A nanobody against the Listeria protein lwe2240

The starting design is a nanobody that lays its three CDR loops across the helices of UPF0342 protein lwe2240, from Listeria welshimeri serovar 6b. Nothing here was measured: every structure and outcome is a computer prediction.

Target sequence: MAVNIYDLAHDLDKGIRETPEFLSLQDAYREVNENADAKAKFERFRDVQVTIQEKQMTGQEIDDETVNVAQEVAQEVQENELIVKLMEKEQAMSTIINDLNRIIMTPLQDLYNVSND

Starting nanobody: QVQLQESGGGLVQPGSSLRLSCAASGFFFLFYTMHWVRQAPGKGPEWVSSIIVILDTTNYATSVKGRFSISRDNPSKTLYLQMNSLRPEDSAVYYCAAEMYQFFGLDLGGPAYRGQGTQVTVSS

Predicted complex (target, then binder):
């Protein structure tokens, strides 16, 4: 009987939702969004990241005022334990997603490396 | 212009230490995740270590945990890899890489950057 890969993908979705890493990420996200100060600083950090990335992608100079705002925002993030926790939990979850992607790619990697001694 | 320049590689004996450096310029260092990736001849790239620059949060591949230490200096925008207790299987070209830290659900776009690499050779 042939395997239905989409059934396996749905099982993987369920498994991810049950990992300690995902559950910890959910809790960290909720804690930030429930704290008005942390939420405001988190959103400001994301907005500054977008601004800087857009300037870098379009070749624009990043002026001194933008650099100063980015440094201020960076300090606010470093001092906010809720945001730091959220970022650490996102990194842990990202590691799992990267590991899973690597596993999924092995059939193609094996195919193209078949002549390998 | 983004530039990543690795240095500090060399030929050493097993059990020795080396410290790699990566000088970064052309991007806002604090908002990036920095990586060390190595590639031995005839093998694919292997992730070694990372640091979220703004948090100083580090992570390591199992093969190097306890022997290697990643760090950075924010004023000089320099990434380091302290490699202790080196083994012949650590021999590779070591690359510094950078990508902007991204929260899930936010696609900032933009490329990941990689330097030219520095050769580390561990042999008797």
């Amino acid at each position: 009987m042939a395997v239905n890969i989409y059934d396996l993908a749905h099982d993987l979705d369920k498994g991810i939702r049950e990992t300690p890493e995902f559950l910890s990420l959910q809790d960290a996200y909720r804690e930030v969004n429930e704290n008005a100060d942390a939420k405001a600083k988190f959103e400001r950090f994301r907005d500054v990241q977008v601004t800087i990335q857009e300037k870098q992608m379009t070749g624009q100079e990043i002026d001194d005022e933008t650099v100063n705002v980015a440094q201020e925002v960076a300090q606010e993030v470093q001092e906010n334990e809720l945001i730091v926790k959220l970022m650490e939990k996102e990194q842990a979850m990202s590691t799992i997603i990267n590991d899973l992607n690597r596993i999924i790619m092995t059939p193609l990697q094996d195919l193209y490396n078949v002549s390998n001694d | 212009q983004v530039q990543l320049q690795e240095s500090g590689g060399g030929l050493v004996q097993p059990g020795s230490s080396l410290r790699l450096s990566c000088a970064a310029s052309g991007f806002f260092f604090l908002f990036y995740t920095m990586h060390w990736v190595r590639q031995a001849p005839g093998k694919g790239p292997e992730w070694v270590s990372s640091i979220i620059v703004i948090l100083d949060t580090t992570n390591y591949a199992t093969s190097v945990k306890g022997r290697f230490s990643i760090s950075r200096d924010n004023p000089s925008k320099t990434l380091y890899l302290q490699m202790n207790s080196l083994r012949p299987e650590d021999s590779a070209v070591y690359y510094c890489a950078a990508e902007m830290y991204q929260f899930f659900g936010l696609d900032l776009g933009g490329p990941a950057y990689r330097g030219q690499g520095t050769q580390v050779t561990v042999s008797s």

Numbering runs sequentially along each chain, without an antibody scheme. Residues belong to the nanobody unless introduced as the target's.

In CDR1, F31 nestles among target F45, V48, Q49, I52, A70 and A74, with F28 alongside and Y32 hydrogen bonding to target Q56. In CDR2, I54 and L55 cover target A74, V77, Q78, V84 and M87. CDR3 sets Y101, F103 and F104 against a surface that includes target F42, F45, M87, E90 and M93, then runs past target Q53.

What happens with T57I+F104I+G110S? T57 only grazes target E88, F104 rests on target L25, E90, M93 and S94, and G110 skims target Q53 and M57. Predicted affinity rises, and this becomes the best design so far. I57 lies against target M87, E88 and Q91, and S110 hydrogen bonds to target Q53. I104 loses target L25 but adds a backbone hydrogen bond to target E90. Filling out two sparse contacts may help, though the substitutions cannot be judged separately.

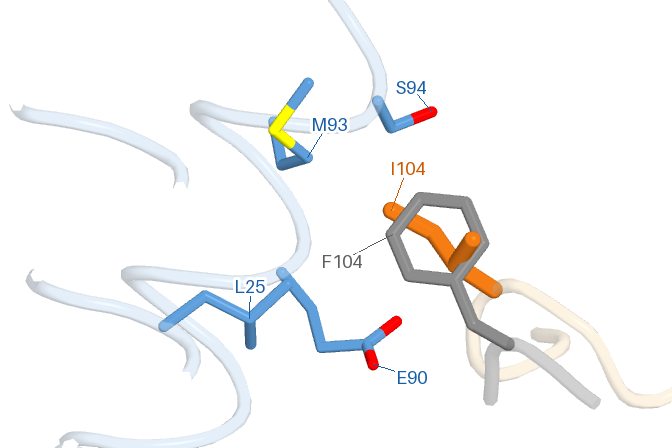
F104I beside target L25, E90, M93 and S94, with the old side chain gray, the new one orange and target residues blue. The close-ups each come from a single predicted structure, whose polar contacts are dashed; the text follows the consensus of the predictions, so the two can differ.

How does I104N+L106Q fare? I104 touches target E90, M93 and S94, while L106 just reaches target R46. Computed binding is about the same, and the mutant is set aside. N104 hydrogen bonds to target E90 but leaves its other partners, and Q106 bonds to target R46. Polar gains may offset lost packing.

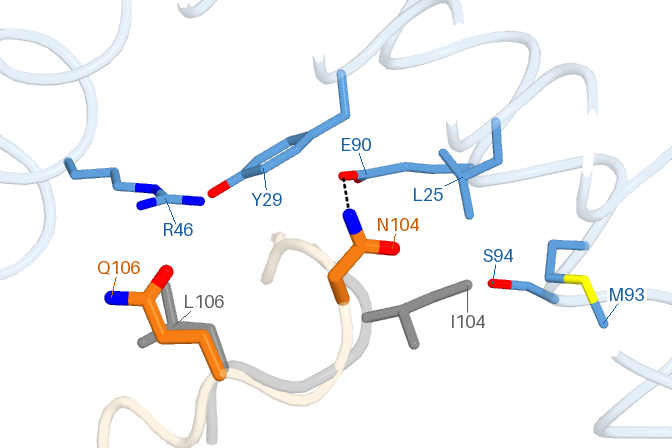
I104N and L106Q near target R46, E90, M93 and S94.

What about M100N+F103Y+L108Y? M100 lies on target Q49 and Q53, F103 sits among target F42, F45, R46, M87 and E90, and L108 brushes the helix around target Q53. The mutant is predicted to weaken binding and is dropped. The nanobody shifts: N100 and Y103 meet target Q53, while Y108 lands on target M93, S94 and I97. Perhaps the largely nonpolar site of F103 accommodates a hydroxyl poorly.

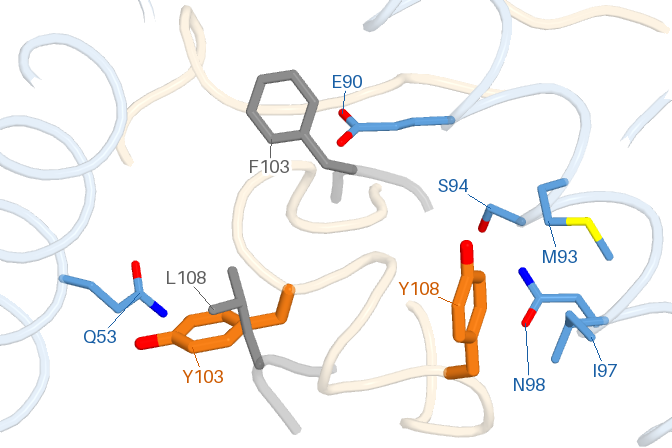
L108Y and F103Y near target Q53, M93, S94 and I97, with the earlier binder overlaid on the mutant's pose.

Where does F31V+N59L+G109Q lead? F31 contacts target F45, V48, Q49, I52 and A70, N59 hydrogen bonds to target T95, and G109 skims target Q53 and M57. By the model, this mutant is far less likely to bind, and it is discarded. It cannot be placed reliably, so there are no new contacts to read. Valine may be too small to replace the ring, and leucine's side chain cannot hydrogen bond.

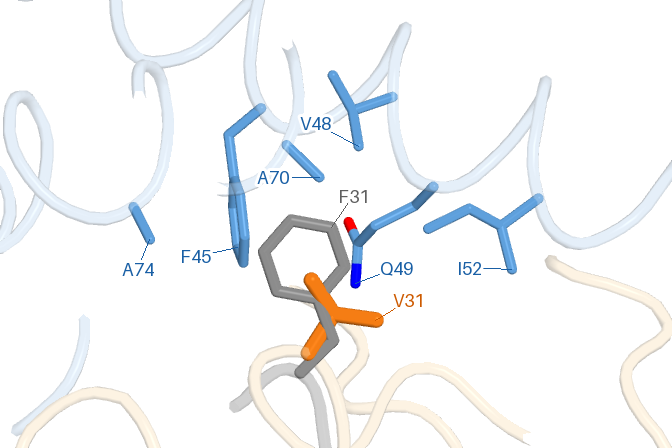
F31V with target F45, V48, Q49, I52, A70 and A74.

What should we expect of M100L+Y101F+I104F? M100 touches target Q49 and Q53, Y101 meets target Q49 and M87, and I104 lies on target E90, M93 and S94. Computed binding goes down, so the mutant is not kept. L100 makes only faint contact, while F101 and F104 retain those partners and F104 adds target I97. The missing tyrosine hydroxyl or the bulk at 104 could matter, but the contacts do not settle it.

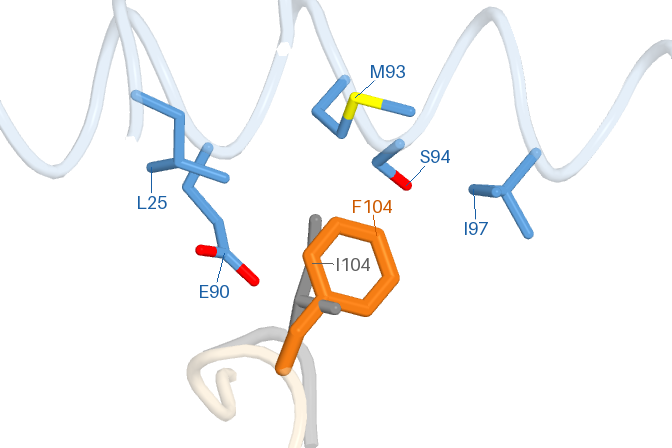
I104F beside target E90, M93, S94 and I97.

What does F28I+M100L+L106Q do? F28 rests on target A70 and Q71, M100 on target Q49 and Q53, and L106 grazes target R46. It is predicted to strengthen binding and becomes the best design so far. I28 settles among target I52, I62, V67 and A70, L100 meets target I52 and Q53, and Q106 remains peripheral. Aliphatic side chains plausibly suit the nonpolar patch around target I52, although the gain belongs to the combination.

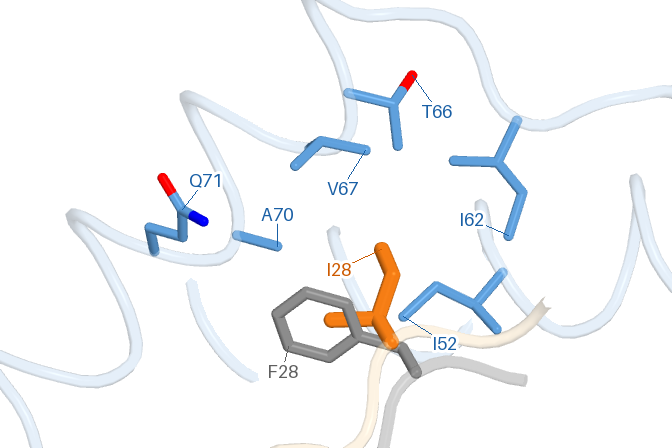
F28I among target I52, I62, V67, A70 and Q71.

How about I52V+P111L? The nanobody's I52 touches target Q91, and P111 lies against target Q56 with a backbone hydrogen bond. Predicted affinity hardly moves, and neither substitution is adopted here. Both new residues preserve those contacts, which probably explains the tolerance.

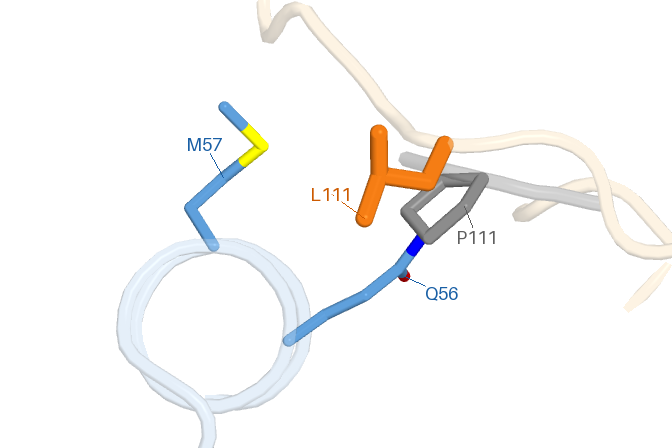
P111L next to target Q56 and M57.

What follows from I28F+I57T+S110G, which restores three starting residues? I28 contacts target I52, I62, V67 and A70, I57 covers target M87, E88 and Q91, and S110 now hydrogen bonds to target Q56. Predicted affinity falls sharply, and the reversal is rejected. F28 keeps the same partners, but T57 has no lasting contact and G110 loses the hydrogen bond. That points toward positions 57 and 110 without isolating either.

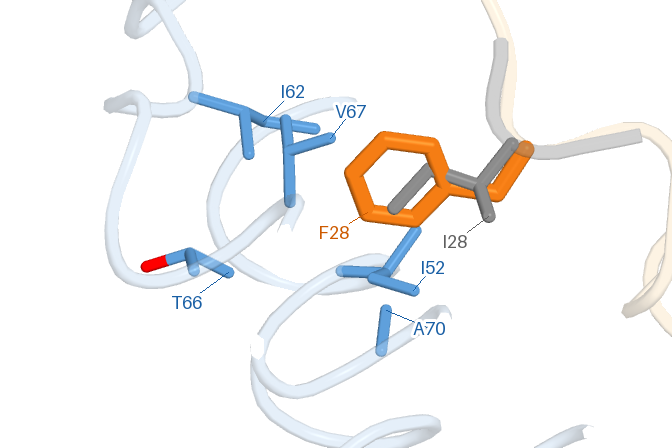
I28F among target I52, I62, T66, V67 and A70.

What comes of I57L+L108G+P111V? I57 covers target M87, E88 and Q91, while L108 and P111 pack and form backbone hydrogen bonds with target Q53 and Q56, respectively. Computed binding stays roughly level, so the best design so far stands. L57 retains only target Q91, G108 nearly lets go, and V111 behaves like the proline. New contacts from L55 and Y101 to target E88 and Q91 may compensate.

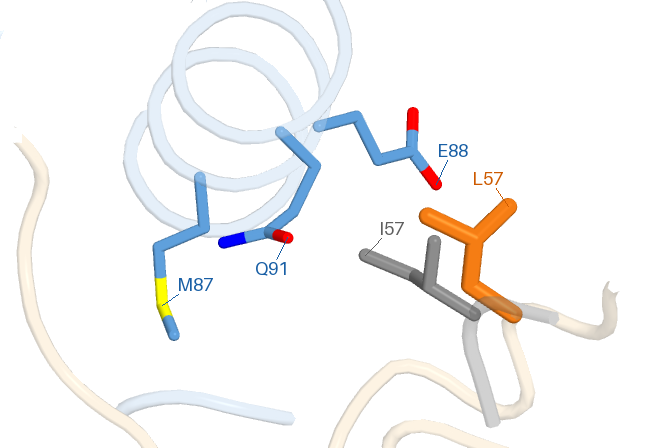
I57L beside target M87, E88 and Q91.

And D56G+P111L? D56 has no consistent partner, and P111 lies on target Q56. The model finds this mutant about as likely to bind, and it is not retained. G56 also stays clear, while L111 keeps the backbone bond and adds target M57. That bond apparently does not require proline.

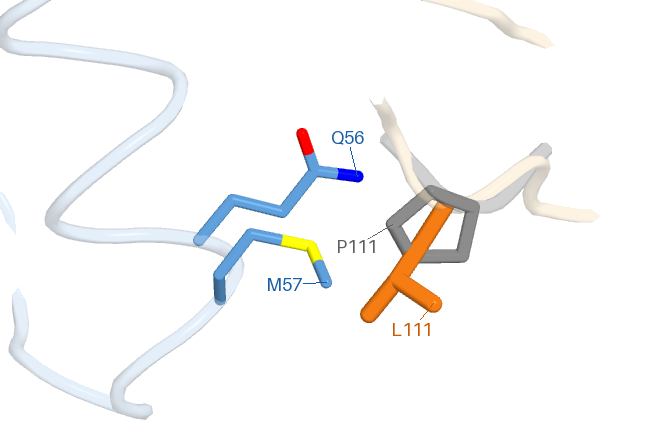
P111L with target Q56 and M57.

What happens when two familiar substitutions are paired as I52V+L108G? The nanobody's I52 touches target Q91, and L108 holds target Q53 through packing and a backbone bond. Predicted affinity rises slightly, making this the best design so far. V52 keeps its partner, and G108 only brushes target Q53, which now hydrogen bonds with Q106. Glycine may let the loop settle differently, though each substitution has also appeared in a neutral mutant.

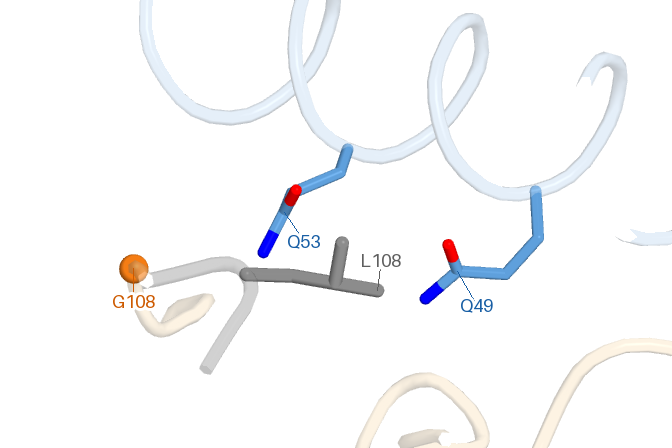
L108G near target Q49 and Q53.

How does L55H+Q106N+S110T compare? L55 rests on target Q78, V84 and M87, Q106 hydrogen bonds to target Q49 and Q53, and S110 now grazes target Q56. Computed binding goes down steeply, and the mutant is dropped. H55 adds target V77, and T110 meets target Q53, Q56 and M57, but N106 loses both bonds. Asparagine may be too short, and polar histidine may suit its greasy surroundings poorly.

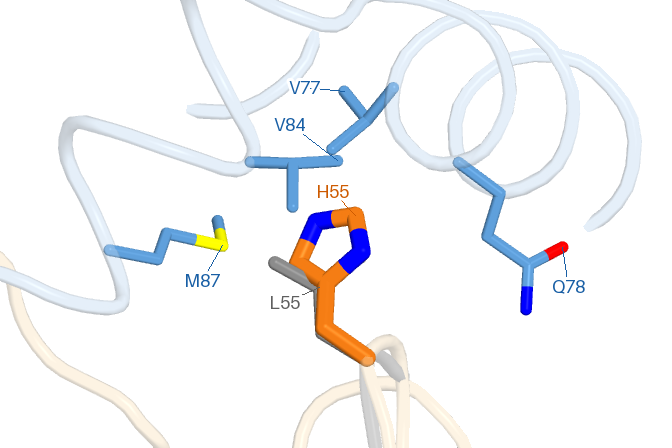
L55H among target V77, Q78, V84 and M87.

What would L55F+I57H+F103M do? L55 touches target Q78, V84 and M87, I57 target E88 and Q91, and F103 target F42, F45, R46 and Q49. It is predicted to weaken binding and is left behind. F55 trades target Q78 for target V77, H57 keeps only target Q91, and M103 retains the ring's partners. Flexible methionine may fit the aromatic neighbors less snugly, but either CDR2 substitution could also contribute.

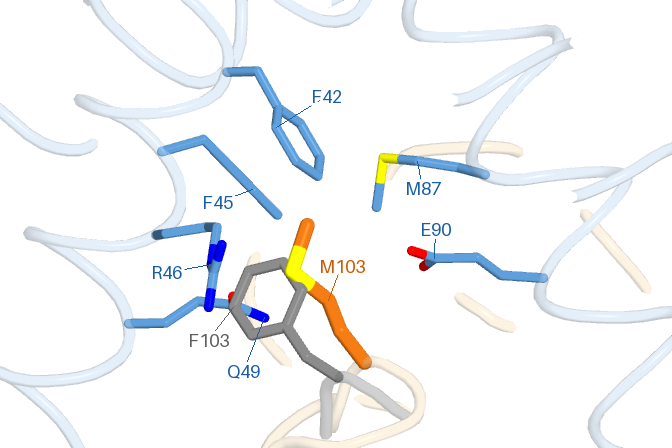
F103M beside target F42, F45, R46 and Q49.

What about F31L+N59T+F103Y? F31 sits among target F45, V48, Q49, I52 and A70, N59 skims target T95, and F103 meets target F42, F45, R46 and Q49. Predicted affinity falls a long way, and nothing is kept. L31 retains only target A70, Y103 only target R46, and T59 remains marginal. I28 loses much of its packing too, suggesting that the two phenylalanines help seat the wider interface.

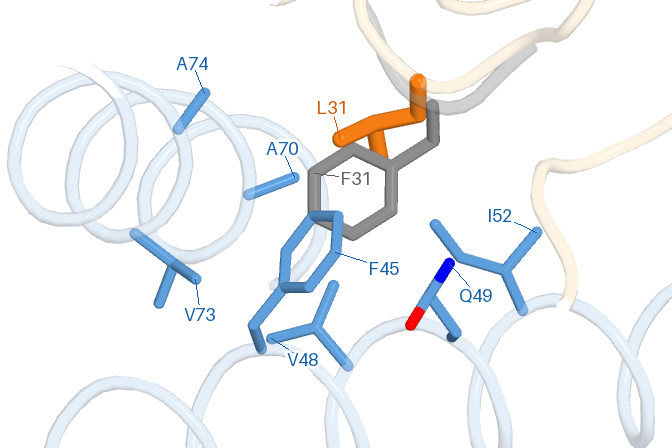
F31L with target F45, V48, Q49, I52 and A70.

Where does Y32F+I104L+S110T take us? Y32 hydrogen bonds to target Q56, I104 lies on target E90 and M93, and S110 brushes target Q56. Computed binding is essentially unchanged, so the design stays put. F32 gives up the bond, L104 adds target S94, and T110 rests on target Q53. The Y32 hydroxyl seems dispensable in this setting.

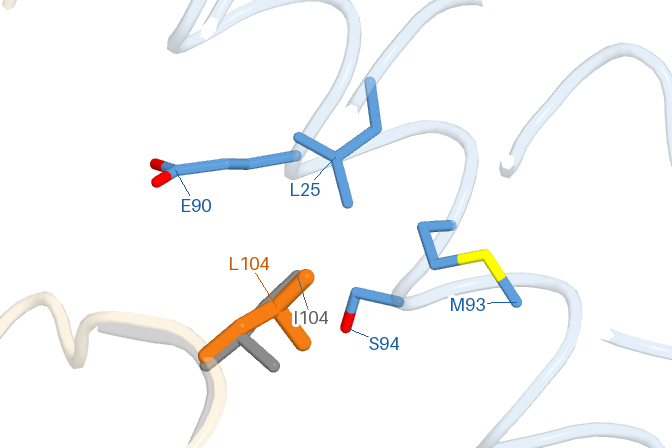
I104L near target L25, E90, M93 and S94.

What is the effect of I57R+G109P+P111V? I57 touches target E88 and Q91, G109 skims target Q53 and M57, and P111 now just reaches target Q56. Predicted affinity holds about steady, and the mutant is passed over. R57 forms a salt bridge with target E88, while P109 and V111 lean on target M57 and Q56. The charge pair may only repay the cost of shedding water.

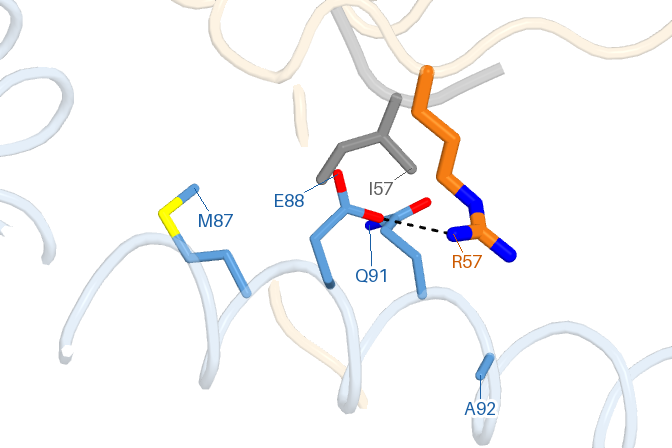
I57R beside target M87, E88, Q91 and A92.

How does I104L+G109P+A112S turn out? I104 contacts target E90 and M93, G109 grazes target Q53 and M57, and A112 has no regular partner. By the model, binding is about as likely as before, and the best design so far remains. L104 again adds target S94, P109 meets target M57, and S112 stays out of contact. Position 104 appears to accept either aliphatic isomer.

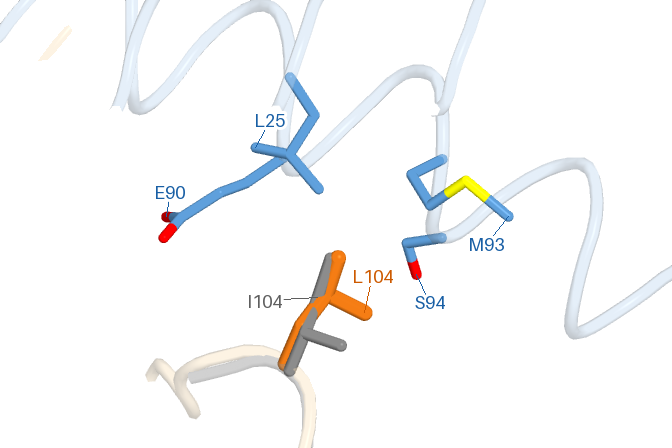
I104L with target L25, E90, M93 and S94.

What does V52S+Y101W+G109M bring? V52 touches target Q91, and G109 skims target Q53 and M57. Y101 lies on target F45 and M87 and hydrogen bonds to target E90 and, through the backbone, target Q49. Computed binding goes down, and the mutant is discarded. S52 nearly loses contact and W101 lacks the bond to target E90, although M109 gains a backbone bond to target Q53. I54 also loses contacts, so a loosened CDR2 may share the blame.

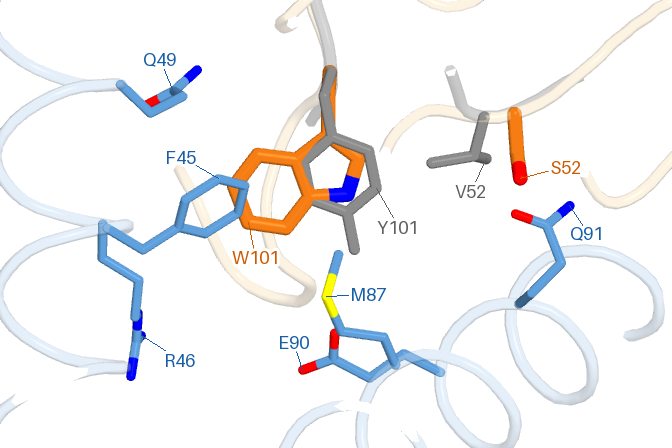
Y101W and V52S near target F45, Q49, M87, E90 and Q91.

What happens with Y32F+Y101F+S110I? Y32 and Y101 hydrogen bond to target Q56 and E90, respectively, and S110 brushes target Q56. The mutant is predicted to weaken binding greatly and is rejected. Both rings pack against the target but lose those bonds, and I110 makes little contact. Since Y32F appears in a neutral mutant, suspicion falls on the lost Y101 hydroxyl or the bulkier residue at 110.

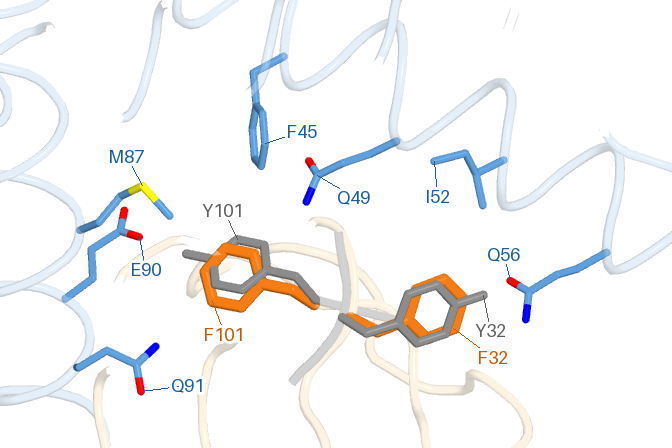
Y101F and Y32F near target F45, I52, Q56, M87 and E90.

The best design overall is therefore F28I+I52V+T57I+M100L+F104I+L106Q+L108G+G110S. Its predicted binding is far stronger than that of the starting design, and its interface is modelled with confidence.

Final nanobody: QVQLQESGGGLVQPGSSLRLSCAASGFIFLFYTMHWVRQAPGKGPEWVSSIVVILDITNYATSVKGRFSISRDNPSKTLYLQMNSLRPEDSAVYYCAAELYQFIGQDGGSPAYRGQGTQVTVSS

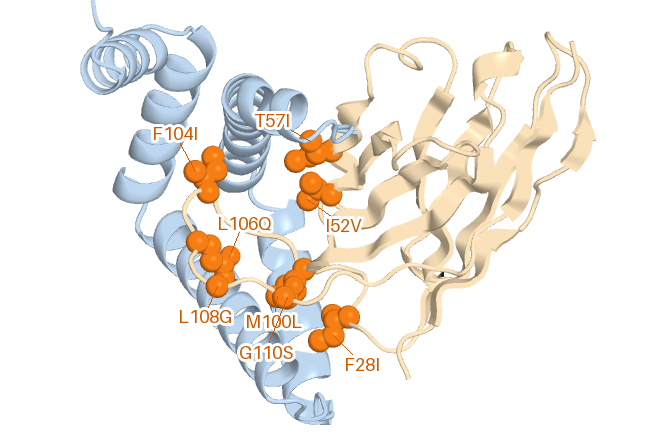
The whole final complex, with the target pale blue, the nanobody pale orange and side chains that differ from the start as orange spheres.

So what does this target want from a binder? Because the substitutions come in groups, lessons about single positions are inferences. The predictions favor an aromatic core around target F45: phenylalanine at nanobody positions 31 and 103, and tyrosine at 101, whose hydroxyl can reach target E90. Every mutant that alters one of these has weaker predicted binding.

Around that core, the predictions favor aliphatic side chains: I28 and L100 near target I52, I54 and L55 along the stretch from target A74 to M87, I57 against target E88 and Q91, and isoleucine or leucine at 104 against target M93. Glutamine at 106 has the reach to hydrogen bond with target Q49 and Q53, with glycine at 108 perhaps giving it room. Position 111 is permissive, and leucine or arginine appears acceptable at 57.

The predictions argue against shrinking F31, adding a hydroxyl to F103 or removing one from Y101 and, less directly, against replacing L55 with a ring or shortening Q106. Extra contacts at the rim, even a salt bridge, are no guarantee of higher predicted affinity.